Our target was a bacterial protein containing a HicB-like antitoxin domain: MKKERYVFPAIFTFDDDGITIEFPDLPGCISCADTLDEAVKNAKEVLGLYLWSMEKDNEQIPEPTPVNNLKLEQNQIPMLIEVWMPLVRHEMDNKAVKKTLTIPQWLNMLAEKHNINFSQVLQEALKDKLGIKDYKHN

Our starting binder was a nanobody of 118 residues: QVQLVESGGGLVQPGGSLRLSCAASGFTLRKDAMIWVRQAPGKGPEWIAYIVLSSTKFRDDSTKGRFTISRDNAKNTLYLQMTSLKPEDTALYYCARDGSWLIGPEYRGPGTQVTVSS

The two are predicted to dock like this:
């Protein structure tokens, strides 16, 4: 049971050096931008990532504060930010992850000499160990 | 290409002070929201403080009174000045940009260990 859509209020703070983006209900969910258009885009991105991380860690996602309950300064405006979680989950499932590994030098030299694609070999070995078939793509 | 490298950790007695540094390369630190995060043994990551443009914010008042976050844009370096350290501050401290600390350990620096004990 996964909720598909969330709407959270963001507070946009306008200063001479740009726009700060904060989510009062989600501590540490922050971003910034130089323009309003960019700020809306960045707000959606960071909100999606934050909620995805909470889902991954089985954290309780809080109820959004009603917009009319926000306390705002003169240079602040509220922005309702909507994210569609199926898209965020799909993007995160396909995101490549860097891994730093150590292998014996003789093996590394041989593999490089034969132009071995380390990433592809590692992925194939992991899928084999996990019993996963590659029906999707390499 | 983007890289964050923390330094300045160590073993310190309660009440002591440390200044952590986070050297950034591959991007301009001034243009991002920068955040200090810590992870104690057996616990999930916990944000401590962030700096966005000219503004700073701390997660709670206890660290706000003891820690100071700053950055030097000419050196492309983020700092966390810690004072009055307590055993509960023992953790791996790392820096991150924007929400990248939420994705996984590969999107943050390797961290610098702070150990506070007698």
């Amino acid at each position: 049971m996964k909720k598909e859509r969330y709407v959270f209020p963001a507070i946009f703070t306008f200063d001479d050096d740009g726009i700060t983006i904060e989510f009062p209900d989600l501590p540490g969910c922050i971003s910034c931008a130089d323009t309003l258009d960019e700020a809306v885009k960045n707000a959606k991105e960071v909100l999606g990532l934050y909620l995805w991380s909470m889902e991954k860690d089985n954290e309780q996602i809080p109820e959004p504060t009603p917009v009319n309950n926000l306390k705002l300064e003169q240079n602040q405006i509220p922005m309702l930010i909507e994210v569609w979680m199926p898209l965020v989950r799909h993007e995160m499932d396909n995101k490549a992850v860097k891994k730093t590994l150590t292998i014996p030098q003789w093996l590394n030299m041989l593999a490089e000499k034969h132009n071995i694609n380390f990433s592809q070999v590692l992925q194939e070995a992991l899928k084999d160990k996990l019993g996963i078939k590659d029906y999707k793509h390499n | 290409q983007v890289q964050l490298v923390e330094s300045g950790g160590g073993l310190v007695q309660p009440g002591g002070s440390l200044r952590l540094s986070c050297a950034a390369s591959g991007f301009t630190l001034r243009k991002d929201a920068m955040i200090w995060v810590r992870q104690a043994p057996g616990k999930g990551p916990e944000w401590i403080a962030y700096i966005v443009l000219s503004s700073t914010k701390f997660r709670d008042d206890s660290t706000k009174g003891r820690f100071t976050i700053s950055r030097d844009n000419a050196k492309n370096t983020l700092y966390l000045q810690m004072t009055s350290l307590k055993p509960e501050d023992t953790a791996l401290y790392y820096c991150a940009r924007d929400g990248s600390w939420l994705i996984g350990p590969e999107y943050r620096g390797p961290g610098t260990q702070v150990t506070v004990s007698s």

The site ran from a strand surface around target T20 and I30 to C32, bordered by acidic D15, D17 and E22, across a helix bearing V46, L49 and Y50, to a loop at K95 to K98. Numbering is sequential along each chain and follows no antibody scheme. Every structure and outcome here was computed, and none was measured in an assay.

## Step 1: D98T

We began in CDR3 with D98T, replacing an aspartate that only grazed target I30 and S31. Carrying it, the binder was predicted to bind about as well as the starting design, which remained the current lead. The threonine rested against I30 and hydrogen-bonded to its backbone, so added contacts did not guarantee a gain.

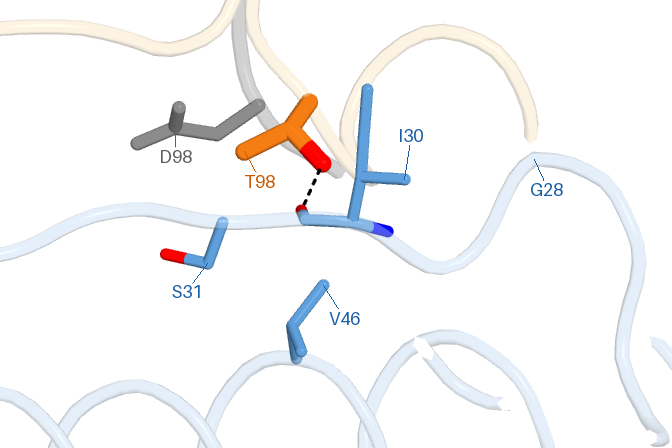
D98T near target I30 and S31, with the old side chain gray, the new one orange and target residues blue. In every panel, a dashed line is a polar contact in that particular model; a bond that most other predictions lack is treated as absent in the text.

## Step 2: E106W

E106W replaced a CDR3 glutamate that lay against target V97. Its computed effect on binding was about neutral, and it was dropped. The tryptophan reached target W52 and K95 as well as V97, but that extra coverage apparently counted for little.

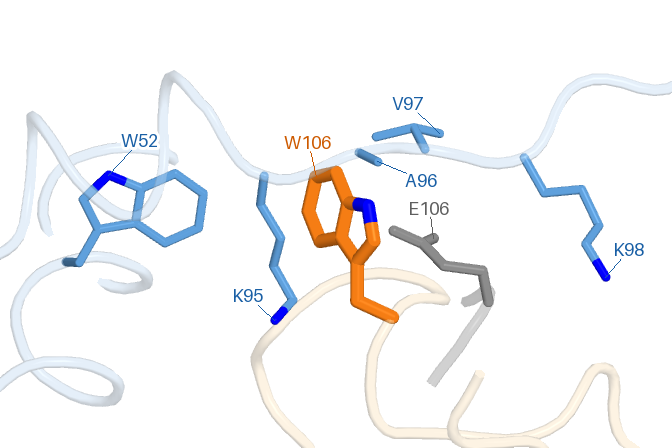
E106W beside target W52, K95 and V97.

## Step 3: T28P, A33V, L53G

In CDR1, T28P replaced a residue with no lasting contact, and A33V one resting on target I30 and S31. In CDR2, L53G removed a leucine lying along target D17, G18 and I19. Under these replacements, predicted affinity went down. No reliable bound arrangement emerged, so contacts could not explain the loss.

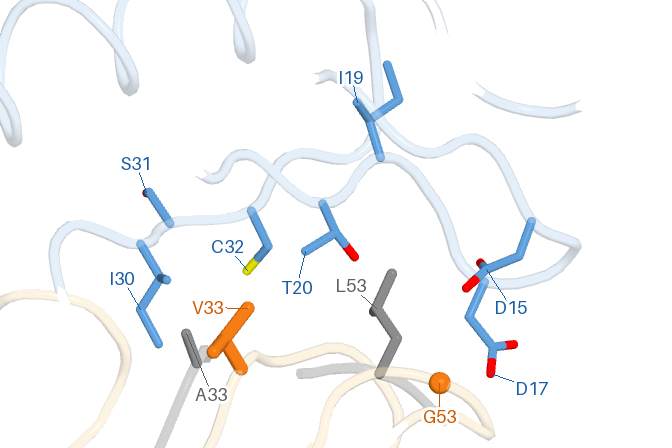
A33V and L53G with target D17, I19 and I30 to C32.

## Step 4: A33V, S55R, I103L

A33V appeared again over target I30 and S31, now with S55R in CDR2, where serine brushed target D15, and I103L in CDR3, where isoleucine met target L49. Predicted affinity increased, and this became the current lead.

The valine extended to target C32, the arginine lay against T13 and formed a salt bridge with D15, and the leucine only skimmed L49 and M92. Fuller packing and charge pairing were plausible reasons, though no single replacement could take the credit.

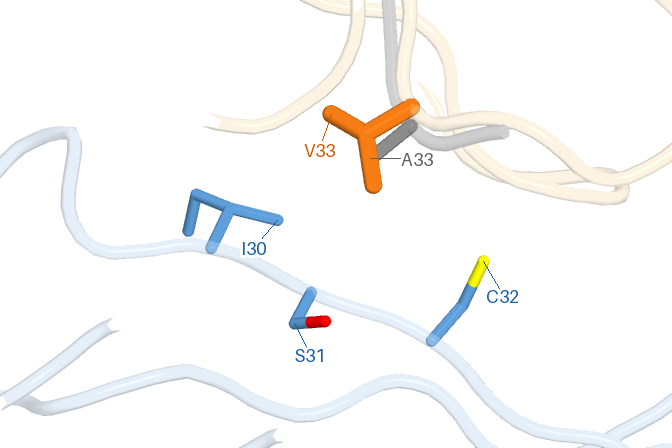
A33V beside target I30, S31 and C32.

## Step 5: R30S, V33L, L53G

R30S changed a CDR1 residue without a steady partner, V33L enlarged the valine on target I30 to C32, and L53G removed the leucine on target D17 to I19. Introduced together, they compromised predicted affinity.

The binder shifted, and its K31 lost a salt bridge to target D34. L33 kept the valine's partners, while G53 hardly reached D17. Both designs containing G53 had fared worse, suggesting a need for a side chain there, although neither tested it alone.

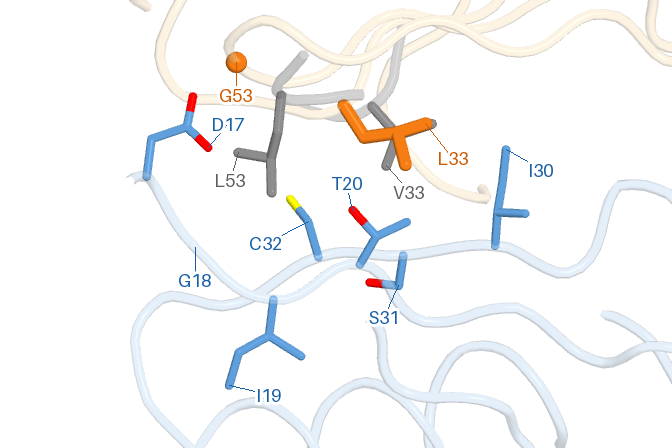
V33L and L53G with target D17 to T20 and I30 to C32.

## Step 6: L53N

L53N put a polar side chain in place of that same leucine on target D17 to I19. The change seemed to do little to predicted binding, and the leucine stayed. Asparagine still touched D17 and G18 and added a hydrogen bond to target T20, perhaps offsetting the loss of the I19 contact and of binder K31's salt bridge.

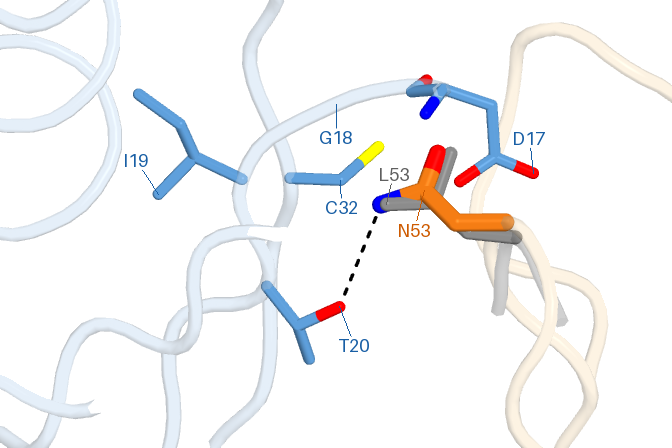
L53N beside target D17 to T20.

## Step 7: G99L

G99L gave a side chain to a CDR3 glycine that scarcely met target L49. With it, the binder formed a stronger predicted interaction than the current lead, and took its place.

The leucine nestled against target C29, V46 and Y50. Elsewhere, binder I35, L53 and L103 gained contacts with target I30, C32 and L49, respectively, while R55 left T13. The likely reason for the gain was that leucine filled a hydrophobic space that glycine had left empty.

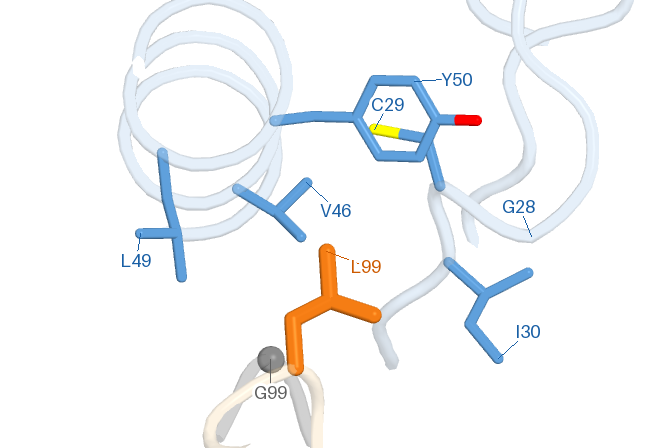
G99L among target C29, V46, L49 and Y50.

## Step 8: Y50F, L53R, L99I

Y50F removed the hydroxyl from a CDR2 tyrosine hydrogen-bonded to target E22. L53R replaced the leucine on target D17 to I19 and C32, and L99I the one on target C29, V46 and Y50. The combination was computed to be unfavorable.

F50 kept its contact with target I30 but lost the hydrogen bond, and I99 traded C29 for L49. R53 bonded to the D17 backbone and paired with target D34, which apparently could not make up for the losses.

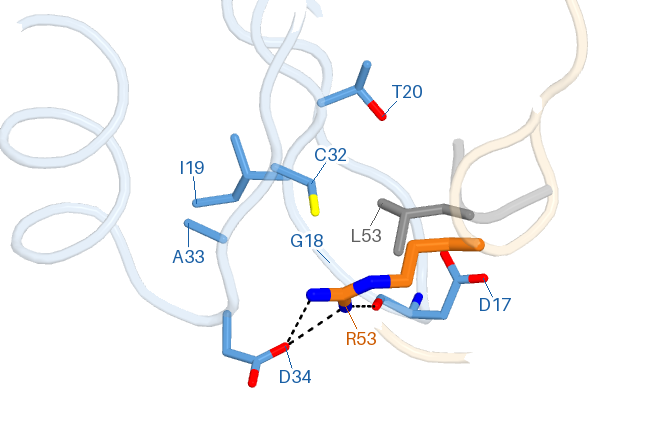
L53R near target D17, C32 and D34.

## Step 9: R55H, E106L, Y107F

R55H replaced the arginine paired with target D15, and E106L the glutamate on target V97. Y107F altered a CDR3 tyrosine that lay on target K95 and V97 and hydrogen-bonded to the A96 backbone. Under this set, modelled affinity fell.

Histidine offered D15 a hydrogen bond in place of the salt bridge, and neither L106 nor F107 held a lasting contact. A looser grip at both ends of the site probably contributed.

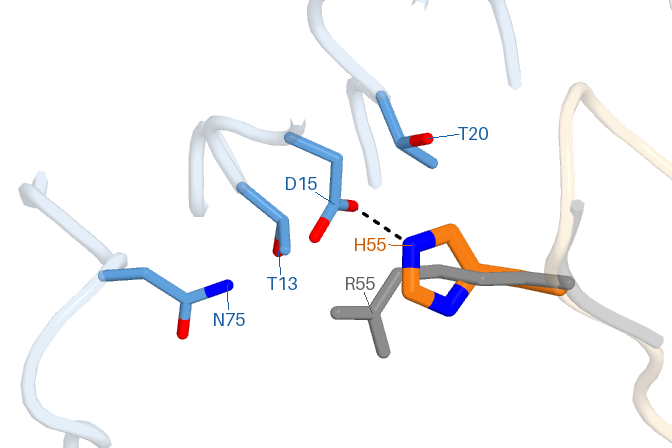
R55H near target T13, D15 and T20.

## Step 10: V33A, R55S, L103I

V33A, R55S and L103I restored three starting residues, replacing side chains that met target I30 to C32, D15, and L49, M92 and K95, respectively. Relative to the current lead, predicted affinity decreased.

A33 and S55 only brushed their partners. I103 kept the leucine's contacts and added a backbone hydrogen bond to target K56, but binder Y107 let go of target A96 and V97. The trio from step 4 thus appeared to matter even with L99 present.

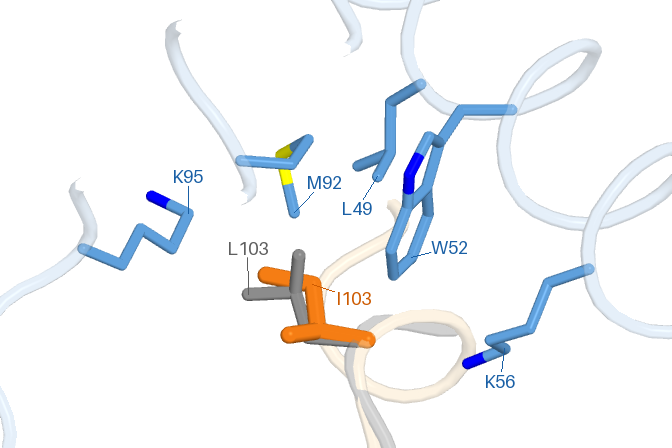
L103I among target L49, K56, M92 and K95.

## Step 11: I35V, R55G, L99I

I35V shortened a CDR1 residue on target I30, R55G removed the partner of target D15, and L99I reshaped the side chain on target C29, V46 and Y50. Together they severely compromised predicted affinity.

V35 and G55 made no lasting contact, I99 touched V46 and L49, and binder Y50 switched its hydrogen bond from target E22 to the G28 backbone. Losses in packing and polar pairing may have compounded each other.

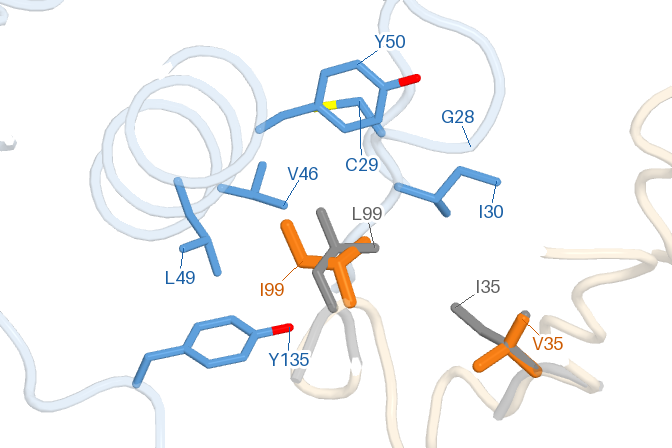
L99I and I35V with target C29, I30, V46, L49 and Y50.

## Step 12: Y50M, R55N, Y107F

Y50M, R55N and Y107F each replaced a residue with a polar link, to target E22, D15 and the A96 backbone, respectively. The changes seemed to hurt predicted binding.

Methionine lay on target G28 and I30 without bonding to E22, while N55 and F107 made only glancing contacts. Binder V33 and V52 also lost target C32. The missing polar links were a likely cause, though their shares could not be separated.

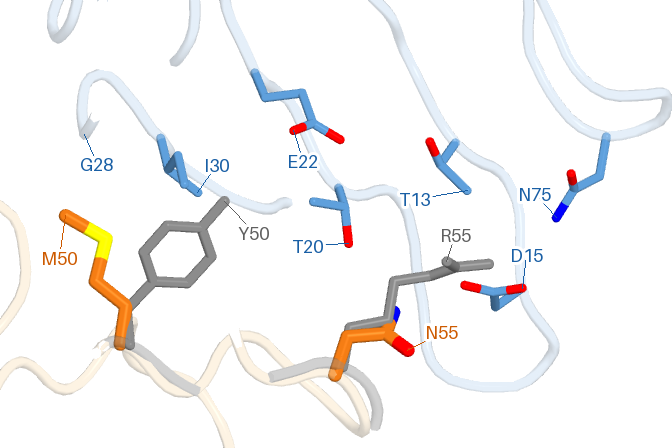
Y50M and R55N with target D15, E22, G28 and I30.

## Step 13: V52Y, R55Y, Y107D

V52Y enlarged a CDR2 valine seated on target T20 and C32, R55Y replaced the arginine at target D15, and Y107D replaced the tyrosine on target K95 to V97. Carrying these, the binder had a far weaker predicted interaction than the current lead. It could not be placed on the target with confidence, so crowding at position 52 was only a guess.

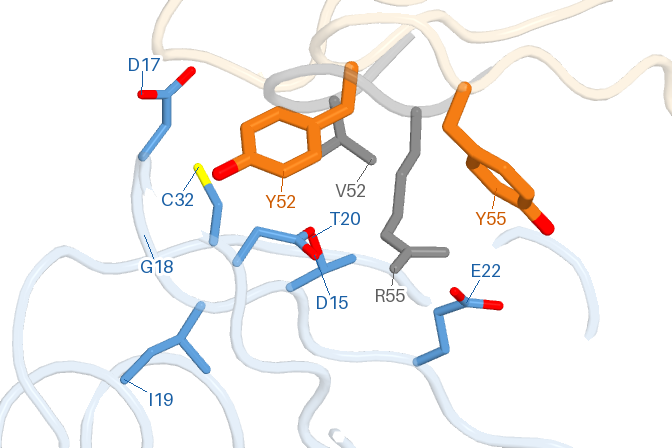
V52Y and R55Y near target D15, T20 and C32.

## Step 14: Y107G

Y107G alone removed the side chain that lay on target K95 and V97 and bonded to A96. The prediction was unfavorable. Glycine made no steady contact, and binder R55 regaining target T13 did not compensate. This isolated the tyrosine's value, which probably came from holding that target loop.

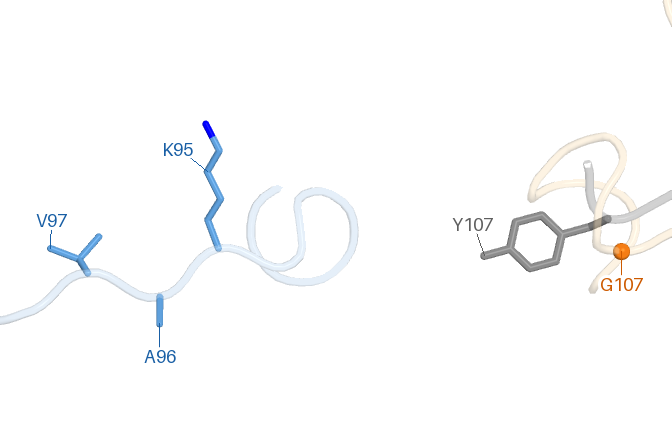
Y107G beside target K95, A96 and V97.

## Step 15: V52Q, S54N, Y107F

V52Q replaced the valine on target T20 and C32, S54N a CDR2 serine hydrogen-bonded to target D17, and Y107F the tyrosine bonded to target A96. Under these replacements, predicted affinity dropped sharply. There was no trustworthy complex to inspect. As in step 13, position 52 had grown, but again alongside other changes.

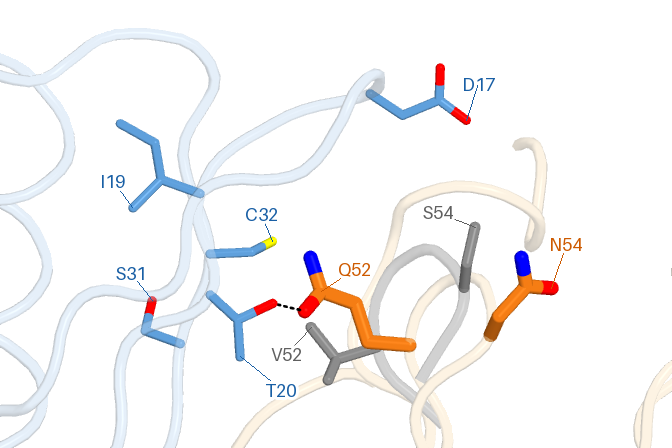
V52Q and S54N near target D17, T20 and C32.

## Step 16: P105E

P105E replaced a CDR3 proline that had no lasting contact with the target. Predicted affinity was roughly maintained, and the current lead stood. The glutamate found no partner either. Binder E106 and Y107 both lost contact with target V97, suggesting that this packing was dispensable.

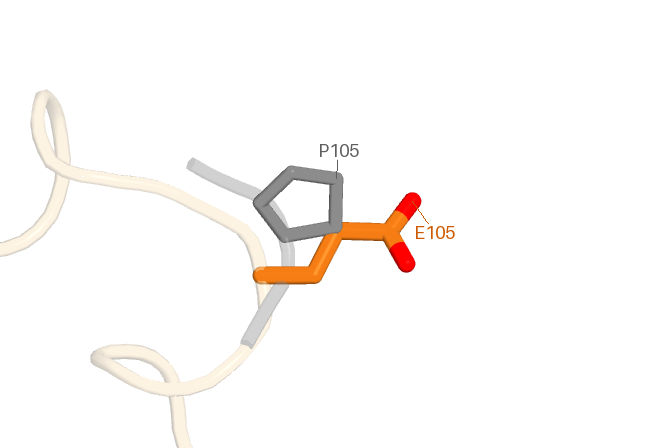
P105E, with no target residue close enough to be drawn.

## The resulting design

The best design came from step 7 and carried A33V, S55R, G99L and I103L. It was predicted to bind far better than the start, with moderate confidence in its modelled interface.

Its sequence was: QVQLVESGGGLVQPGGSLRLSCAASGFTLRKDVMIWVRQAPGKGPEWIAYIVLSRTKFRDDSTKGRFTISRDNAKNTLYLQMTSLKPEDTALYYCARDLSWLLGPEYRGPGTQVTVSS

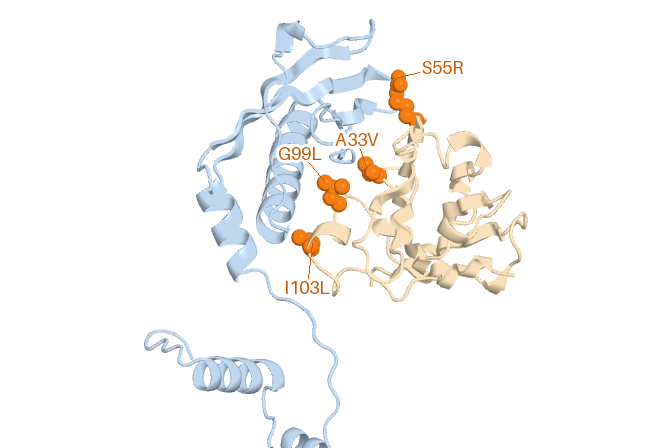
The whole final complex, with the target pale blue, the binder pale orange and side chains that differ from the start as orange spheres.

So what did this target want? The predictions most clearly favored two binder residues, each tested alone: leucine at 99, against target C29, V46 and Y50, and tyrosine at 107, lying on target K95 and bonding to the A96 backbone. As a group, they also favored valine at 33 on the strand, arginine at 55 opposite target D15, and leucine at 103. The best design kept binder Y50 and K57 paired with target E22, S54 with D17, and a compact V52 on T20 and C32. Position 53 accepted leucine or asparagine.

The predictions argued against stripping the side chain from 107. Less certainly, since these came only in combinations, they disfavored glycine at 53, larger residues at 52, isoleucine at 99, and giving up R55 or the hydroxyl of binder Y50 or Y107. Extra contacts from T98 or W106 brought no clear predicted benefit. What the predictions favored was filling the hydrophobic space beside the target's helix while keeping the surrounding polar links intact.